Designing a minibinder against electron transfer flavoprotein subunit beta

This site on bacterial electron transfer flavoprotein subunit beta mixes hydrophobic side chains, charges of both signs and exposed backbone across strands, loops and helices. A binder has to cover the nonpolar patches while giving partners to the polar groups it shields from water.

Target sequence: MKFYICIKMVPDVYAPLQIKEGELIMDADRMVLNAYDASAVEEALVLKEKHGGEVEVVCIGPAKASETIRKALAMGADKATHILATGNEDYDSASYAKILSAFFKDKEYDVIGLGKQSQDTDSGLTGSMVAEHLSLPYTTNAVGLEVENGSLVVKRQGDSGQEMIELPTPCAVTCSNDMNDPRIPNLKGIMASKRKPIDQVEISSLGIDEAELQADTKVTSYEEKPARQAGKKYEGEAEEVAREVAQLLDTEANVL

Starting design, a helical minibinder of 85 residues: SRTVYELFDDPEKREEIRRLVREILRKMDDLVAKHPEAQDQKDGVIFLLQEAFRAAMASGKKDDVFIRHLKDLLRQVEELVREFN

Structure prediction before any mutation:
């Protein structure tokens, strides 16, 4: 089976690290693979190891996203496409879905996998919009995937418990980070990943009207108030307001 | 700047984490000093230190998880050093 896994580079809210003078120190600028997307990659790799096939990752991002892509290749993905962006675009889920759908329009695949949401925006709409654009069978919140007779069998977390859904291929699925613990590559995998191809694609080559890529929705009710901008406070989730000074000092645009 | 060791409350495990990280980095610094072509491997080791820390922070037993990954990475570094010698 051929898997495409859509991945995103996001700020590292858990472990913003760098090496300085032989010590690990906090680095607020670190970017990483979205945790939900990492779970999607892992599950596709488990299926590839079990049944054979190919896993390709697709990432929309600036040149810096090549490190995020290399992680997915080091995990065991076979190849990657890097859809280049400048990093200054105001893209929302609808923007990402339009770009991905334009990319997939002329591709052959069995499964498009996505993380069910992004760590940095908490928007979960990209997968459903891609499936709608491509007229694909689709389900969400997968906590397990299996392949049976050329179909994708999805265990998902539903409202009243876990459900088993069978999707004809080609299909799309969003993955929960509850489905697995993504592998950490080993050093040999990291070195081998440098030889795996990353195809670069310009967004302008996809035949999309640039005006259509403007964000249609802004979450203005969730933007910081002037007082937060001046004092940087949040009433916040208890976990986001974690007592630990490191999280506060490590603030990015994606603050808790 | 702050070090990651401040995030671990258990003094014994914090000290073991510090020791393991320093040993990994020292071995890679020594390797690159003797074999400059190993810089790519050092960059890979630094990446894996970051991934090990991320995995630990995402877990419920962060001290033990980090130590386990650090010990595994140290074994890989020791193997790499033997391959260059």
């Amino acid at each position: 089976m051929k898997f495409y896994i859509c991945i995103k580079m996001v700020p590292d809210v858990y472990a913003p690290l760098q090496i300085k003078e032989g010590e690990l120190i906090m680095d607020a600028d670190r970017m990483v693979l979205n945790a939900y997307d990492a779970s999607a990659v892992e599950e596709a790799l488990v299926l590839k190891e079990k049944h054979g096939g190919e896993v390709e990752v697709v990432c929309i991002g600036p040149a810096k996203a090549s490190e995020t892509i290399r992680k997915a290749l080091a995990m065991g993905a076979d190849k990657a496409t890097h859809i280049l962006a400048t990093g200054n675009e105001d893209y929302d889920s609808a923007s990402y879905a339009k770009i991905l759908s334009a990319f997939f329009k002329d591709k052959e695949y069995d499964v498009i996998g996505l993380g069910k949401q992004s760590q940095d925006t908490d928007s979960g709409l990209t997968g459903s919009m891609v499936a709608e654009h491509l007229s694909l069978p689709y389900t969400t919140n997968a906590v397990g995937l299996e392949v049976e007779n050329g179909s994708l069998v999805v265990k998902r977390q539903g409202d009243s418990g876990q459900e088993m859904i069978e999707l004809p291929t080609p299909c799309a699925v969003t993955c929960s980070n509850d489905m697995n613990d993504p592998r950490i590559p080993n050093l040999k995998g990291i070195m081998a990943s440098k030889r795996k191809p990353i195809d670069q694609v310009e967004i302008s080559s996809l035949g999309i009207d640039e005006a259509e890529l403007q964000a249609d929705t802004k979450v203005t009710s969730y933007e910081e108030k002037p007082a937060r901008q001046a004092g940087k406070k949040y009433e916040g989730e208890a976990e986001e307001v974690a007592r630990e000074v490191a999280q506060l000092l490590d603030t990015e645009a994606n603050v808790l | 700047s702050r070090t990651v060791y401040e995030l671990f409350d258990d003094p014994e495990k914090r000290e073991e984490i510090r020791r393991l990280v320093r040993e990994i980095l020292r071995k890679m610094d020594d390797l690159v000093a003797k074999h400059p072509e190993a810089q790519d491997q050092k960059d890979g080791v630094i990446f894996l230190l970051q991934e090990a820390f991320r995995a630990a922070m995402a877990s419920g037993k962060k001290d033990d998880v980090f130590i386990r990954h650090l010990k595994d990475l140290l074994r890989q570094v020791e193997e790499l050093v033997r391959e260059f010698n």

All structures and binding effects described here are computed, not measured. Each step makes substitutions in the parent, meaning the best design so far.

Step 1. A58L enlarges an alanine in binder helix 2 that has no consistent contact with the target. Looking at A58L, the predicted binding verdict is favorable. The leucine rests against target Y14, probably because it reaches an aromatic surface too distant for a methyl group. A58L is carried forward.

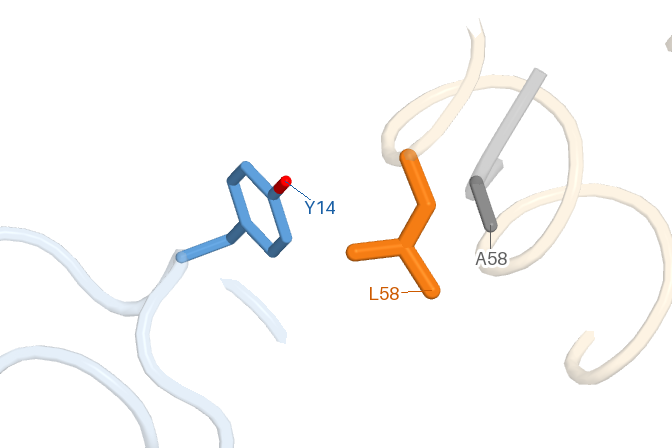
A58L beside target Y14, with the old side chain gray, the new one orange and target residues blue. Throughout, dashed lines are the polar contacts of just the one model drawn; the text follows the consensus of the predictions, so the two can differ.

Step 2. E51L+M57Q changes two helix 2 residues: E51 forms salt bridges with target R30 and K71, while M57 only grazes target Y14. The computed outcome is a large loss of binding to the target. No reliable bound arrangement emerges. Removing the carboxylate that pairs with two positive side chains is a plausible cause, though the effect of M57Q cannot be separated from it. The parent stays.

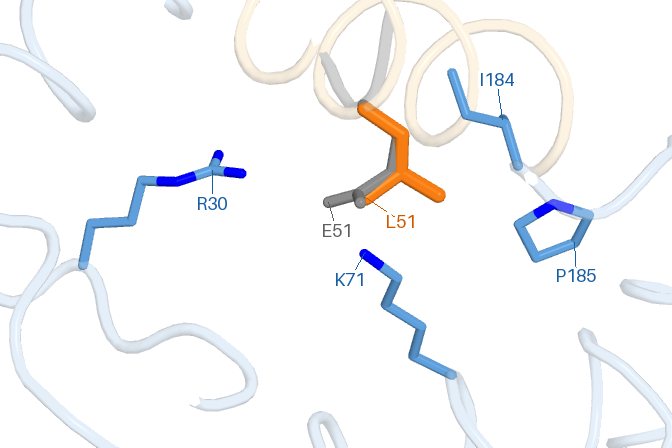
E51L laid onto the parent's pose, with target R30, K71, I184 and P185.

Step 3. D40G+L48A trims helix 2, where D40 pairs with target K194 and L48 lies against target P185, N186, L187 and I190. After these substitutions, the binder is expected to show a large loss in affinity relative to the parent. Its placement on the target becomes uncertain. The pair removes a charge and hydrophobic bulk, and glycine tends to loosen a helix, so any of these may contribute. Neither substitution is kept.

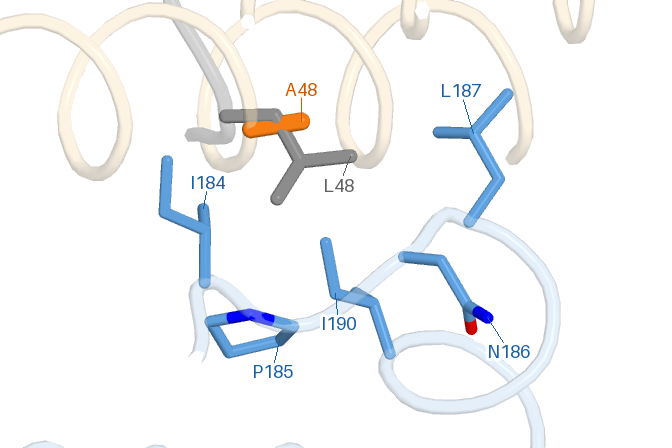
L48A with target I184, P185, N186, L187 and I190.

Step 4. L25F+L48W replaces two leucines with aromatics. L25, in helix 1, has no persistent target contact in this parent, while L48 covers target P185 to L187 and I190. The predicted verdict on binding is strongly unfavorable. There is no dependable pose from which to read new contacts. Tryptophan may be too bulky for the space leucine fills, but L25F could share the blame. The parent is retained.

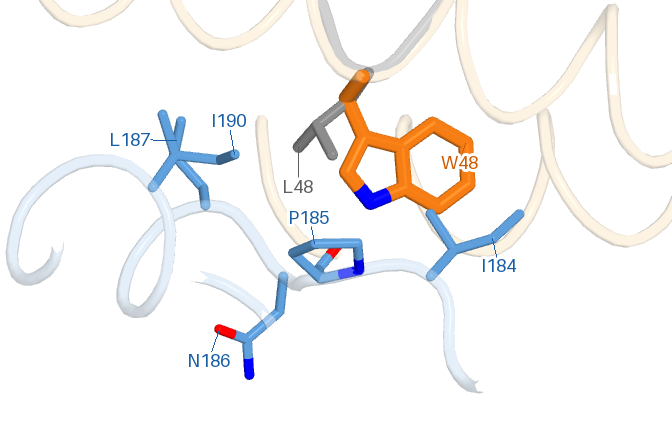
L48W superimposed on the parent's pose, with target I184 to L187 and I190.

Step 5. I46H+Q76F alters I46 in helix 2, which has no steady target partner here, and Q76 in helix 3, which touches target N186 and hydrogen-bonds to the backbone of target L187. The modelled outcome is a severe loss of binding. The variant cannot be placed with confidence. Phenylalanine cannot make the glutamine's hydrogen bond, and histidine adds polarity at a hydrophobic position; either might be responsible. Both are dropped.

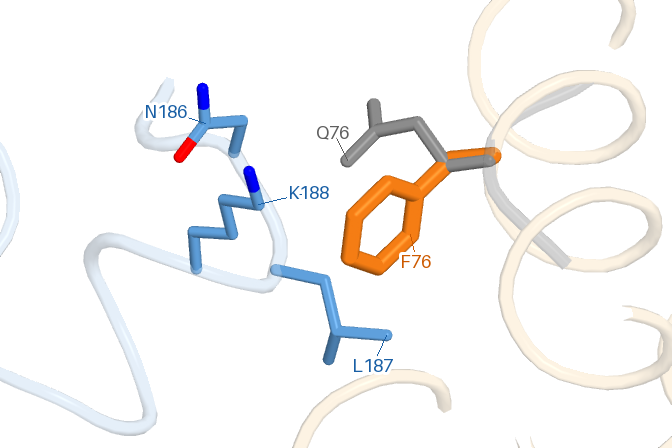
Q76F laid onto the parent's pose, with target N186, L187 and K188.

Step 6. L25I moves the branch point of the helix 1 leucine, which lacks a consistent target contact in the parent. After L25I, the binder is predicted to show about the same affinity as the parent. The isoleucine meets target I19 and G22, and binder R54 no longer sits close to the like charge of target K71. These apparently helpful changes bring no clear benefit, and the contacts do not explain why. The parent keeps L25.

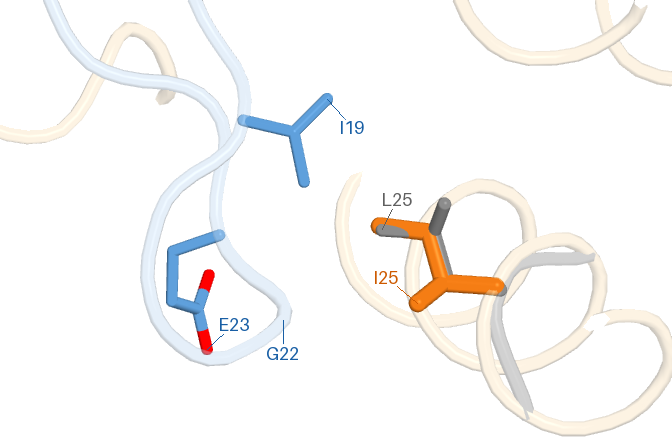
L25I with target I19, G22 and E23, the parent laid onto the new pose.

Step 7. G44A+I46V adds a carbon at one helix 2 position and removes one at another. G44 only brushes target L187, I190 and M191, and I46 has no stable target contact. Looking at this pair, the computed binding verdict is favorable. A44 settles against target I190 and V46 against target I19. Binder L49, M57 and F66 gain contacts with target I19, A15 and L24, respectively, while binder L48 leaves target N186 and binder R54 is no longer near target K71. Alanine may steady the helix, and the pair may let it seat more closely, but neither substitution can be credited alone. Both enter the parent.

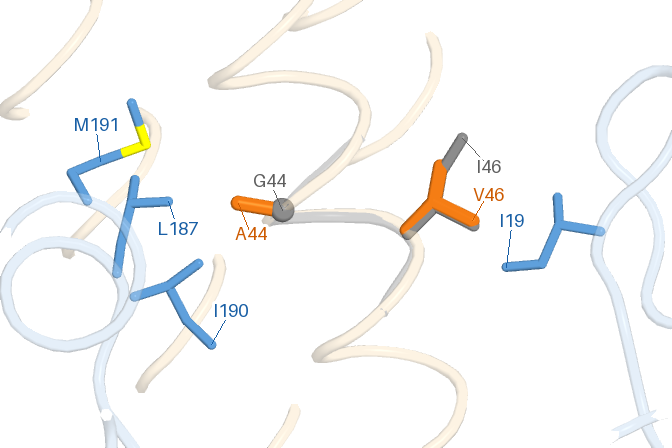
G44A+I46V with target I19, L187, I190 and M191, the earlier binder laid onto the new pose.

Step 8. V4A shrinks a residue in the binder's N-terminal loop that touches target L17 and L24. The predicted outcome of V4A is a gain in binding to the target. A4 contacts target L24 and M26, and binder L7 and F53 also reach M26. A4 makes a backbone-to-backbone hydrogen bond with target L24, as V4 does in the starting design, so that bond is not unique to alanine. The smaller side chain probably lets the loop lie more snugly along the target strand. V4A is carried forward.

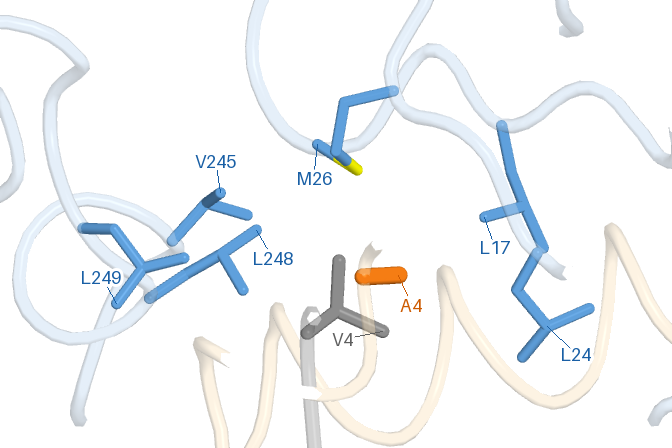
V4A with target residues including L17, L24 and M26.

Step 9. Q50S shortens a helix 2 glutamine that hydrogen-bonds to the backbone of target L17 and leans on target R30. After Q50S, the binder is expected to show far lower affinity than the parent. Serine hardly reaches either residue, and the pose shifts. Binder A4 and F53 lose target M26, and binder D40 loses its salt bridge to target K194. The glutamine's reach to the backbone seems to help hold the wider interface in register. Q50 stays.

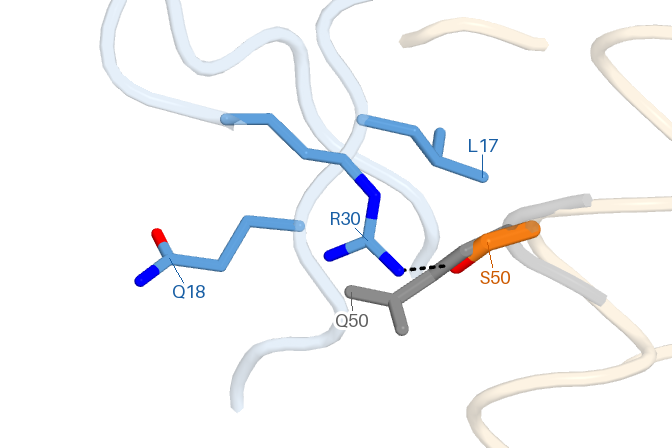
Q50S with target L17, Q18 and R30.

Step 10. L7I+Q76N reshapes the loop leucine that touches target M26 and shortens the helix 3 glutamine that engages target N186 and the L187 backbone. Here the modelled binding verdict is strongly unfavorable. Neither new residue holds a target contact, and binder L49 loses target I19, although binder Q50 gains packing against target L17. Similar chemistry apparently does not make up for altered reach and shape, though each substitution's share is unknown. The parent is unchanged.

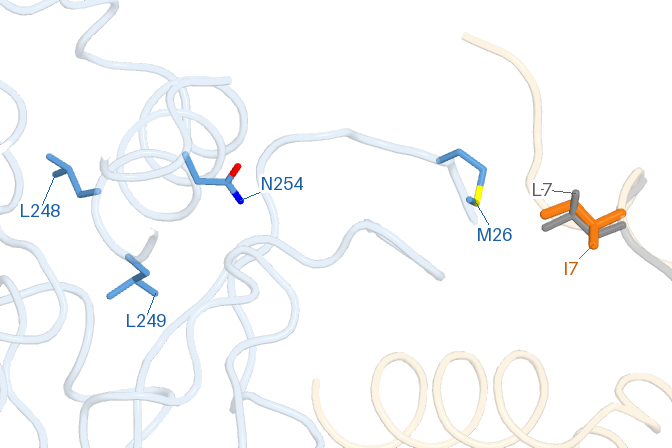
L7I with target M26, L248, L249 and N254.

Step 11. Q50W puts a large aromatic in place of the glutamine that links the target's L17 backbone and R30. The computed outcome of Q50W is a large loss of binding. Tryptophan spreads over target L17, Q18 and R30, but the backbone hydrogen bond disappears, and binder A4 and F53 again lose target M26. Since both a small and a large replacement give up this bond, a well-placed amide probably matters more than surface covered. The parent keeps Q50.

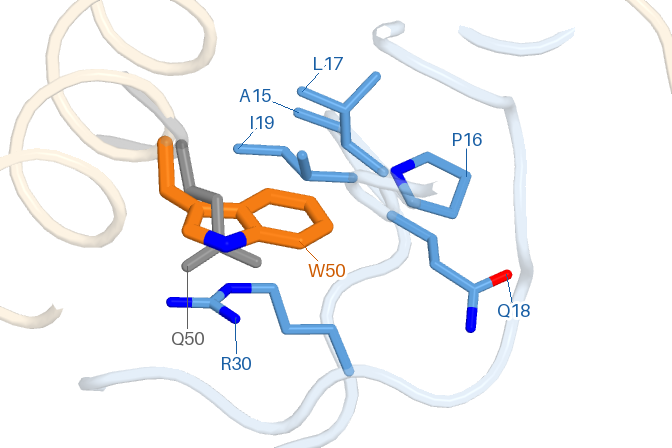
Q50W with target A15 to I19 and R30.

Step 12. R54K exchanges one positive residue for another in helix 2. The arginine forms a salt bridge with target D12, hydrogen-bonds to target Q119 and touches target A15 and V32. After R54K, predicted affinity falls far below the parent's. Lysine keeps target A15 and bonds to the backbone of target L33, but gives up the other partners and lies near the positive target K71. Binder A55 also loses target I184. The position likely needs arginine's broad guanidinium group, which can serve several partners at once. R54 stays.

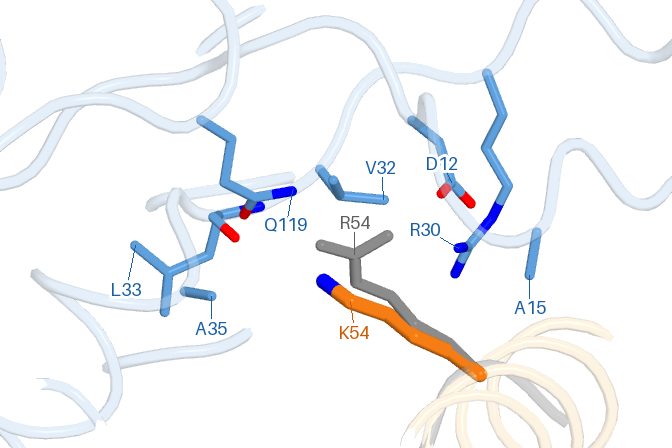
R54K with target residues including D12, A15, V32, L33 and Q119.

Step 13. L25F+E51L changes the helix 1 leucine, which now touches target I19 and G22, and the glutamate that bridges target R30 and K71. Looking at this combination, the predicted binding verdict is heavily unfavorable. F25 keeps the same neighbors, while L51 lies against target K71 and P185 without either salt bridge. Binder L48 and L49 pick up target N186 and L24, respectively, and binder Q50 hydrogen-bonds to target R30, but binder L80 loses target L187. The missing charge pairing is the likelier cause, although L25F is not cleared. Neither is kept.

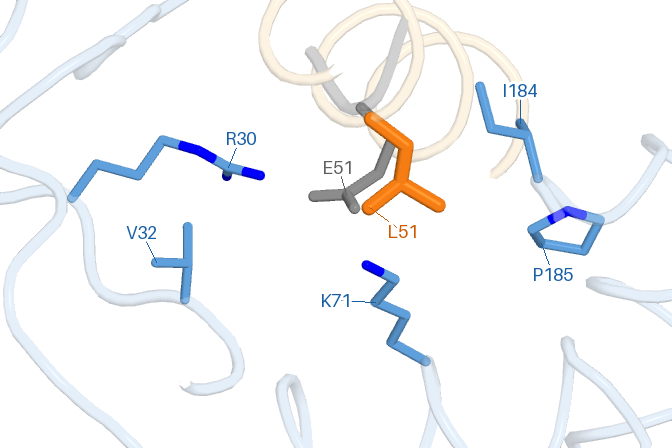
E51L with target R30, V32, K71, I184 and P185.

Step 14. E51R reverses the charge of the helix 2 residue paired with target R30 and K71. The expected outcome of E51R is a large loss of binding to the target. No trustworthy pose results. Arginine presumably replaces attraction with repulsion, and this single substitution supports the suggestion from both E51L pairs that a negative charge belongs here. The parent stands.

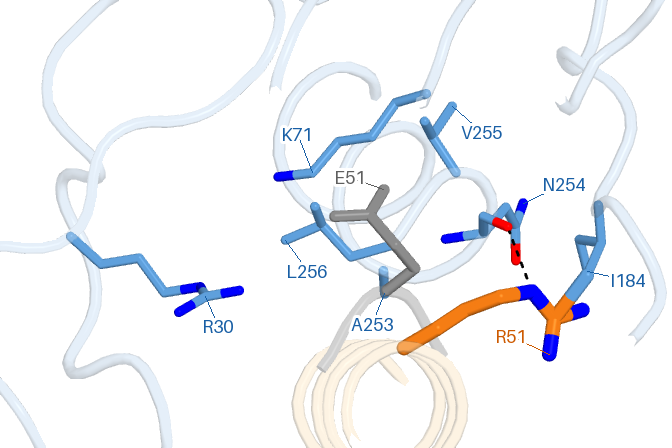
E51R with target residues including R30, K71 and I184.

The best design overall comes from step 8 and carries V4A+G44A+I46V+A58L. It is predicted to bind far better than the starting design, with a confidently modelled interface.

Final sequence: SRTAYELFDDPEKREEIRRLVREILRKMDDLVAKHPEAQDQKDAVVFLLQEAFRAAMLSGKKDDVFIRHLKDLLRQVEELVREFN

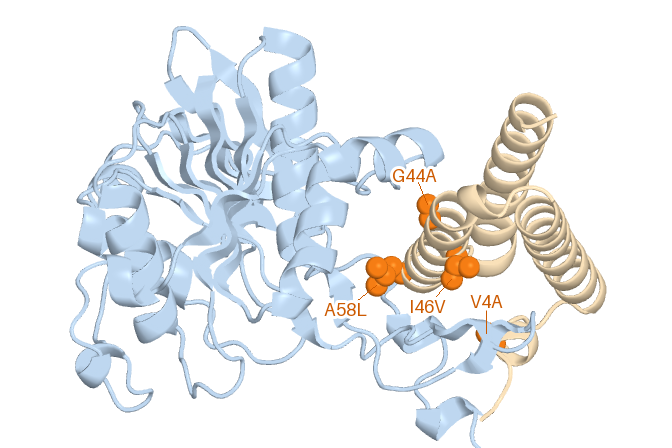
The whole final complex, with the target pale blue, the binder pale orange and side chains that differ from the start as orange spheres.

The predictions favor a binder whose helix 2 presents a precise polar center. Binder Q50 reaches the backbone of target L17, binder E51 pairs with target R30 and K71, and binder R54 engages target D12 and Q119. Single substitutions support keeping all three.

Around that center, they favor hydrophobic side chains sized to fit: alanine at binder position 4 beside target L24 and M26, leucine at 58 against target Y14, and alanine at 44 together with valine at 46 against target I190 and I19. Binder position 25 accepts leucine or isoleucine. Binder L7, D40, L48, M57 and Q76 are sensible to retain, though the evidence for each comes only from paired substitutions.

The predictions argue against removing or reversing the charge at binder position 51, trading the hydrogen bond at 50 for bulk, and treating lysine as equivalent to arginine at 54. In these models, extra packing does not compensate for losing the central polar contacts.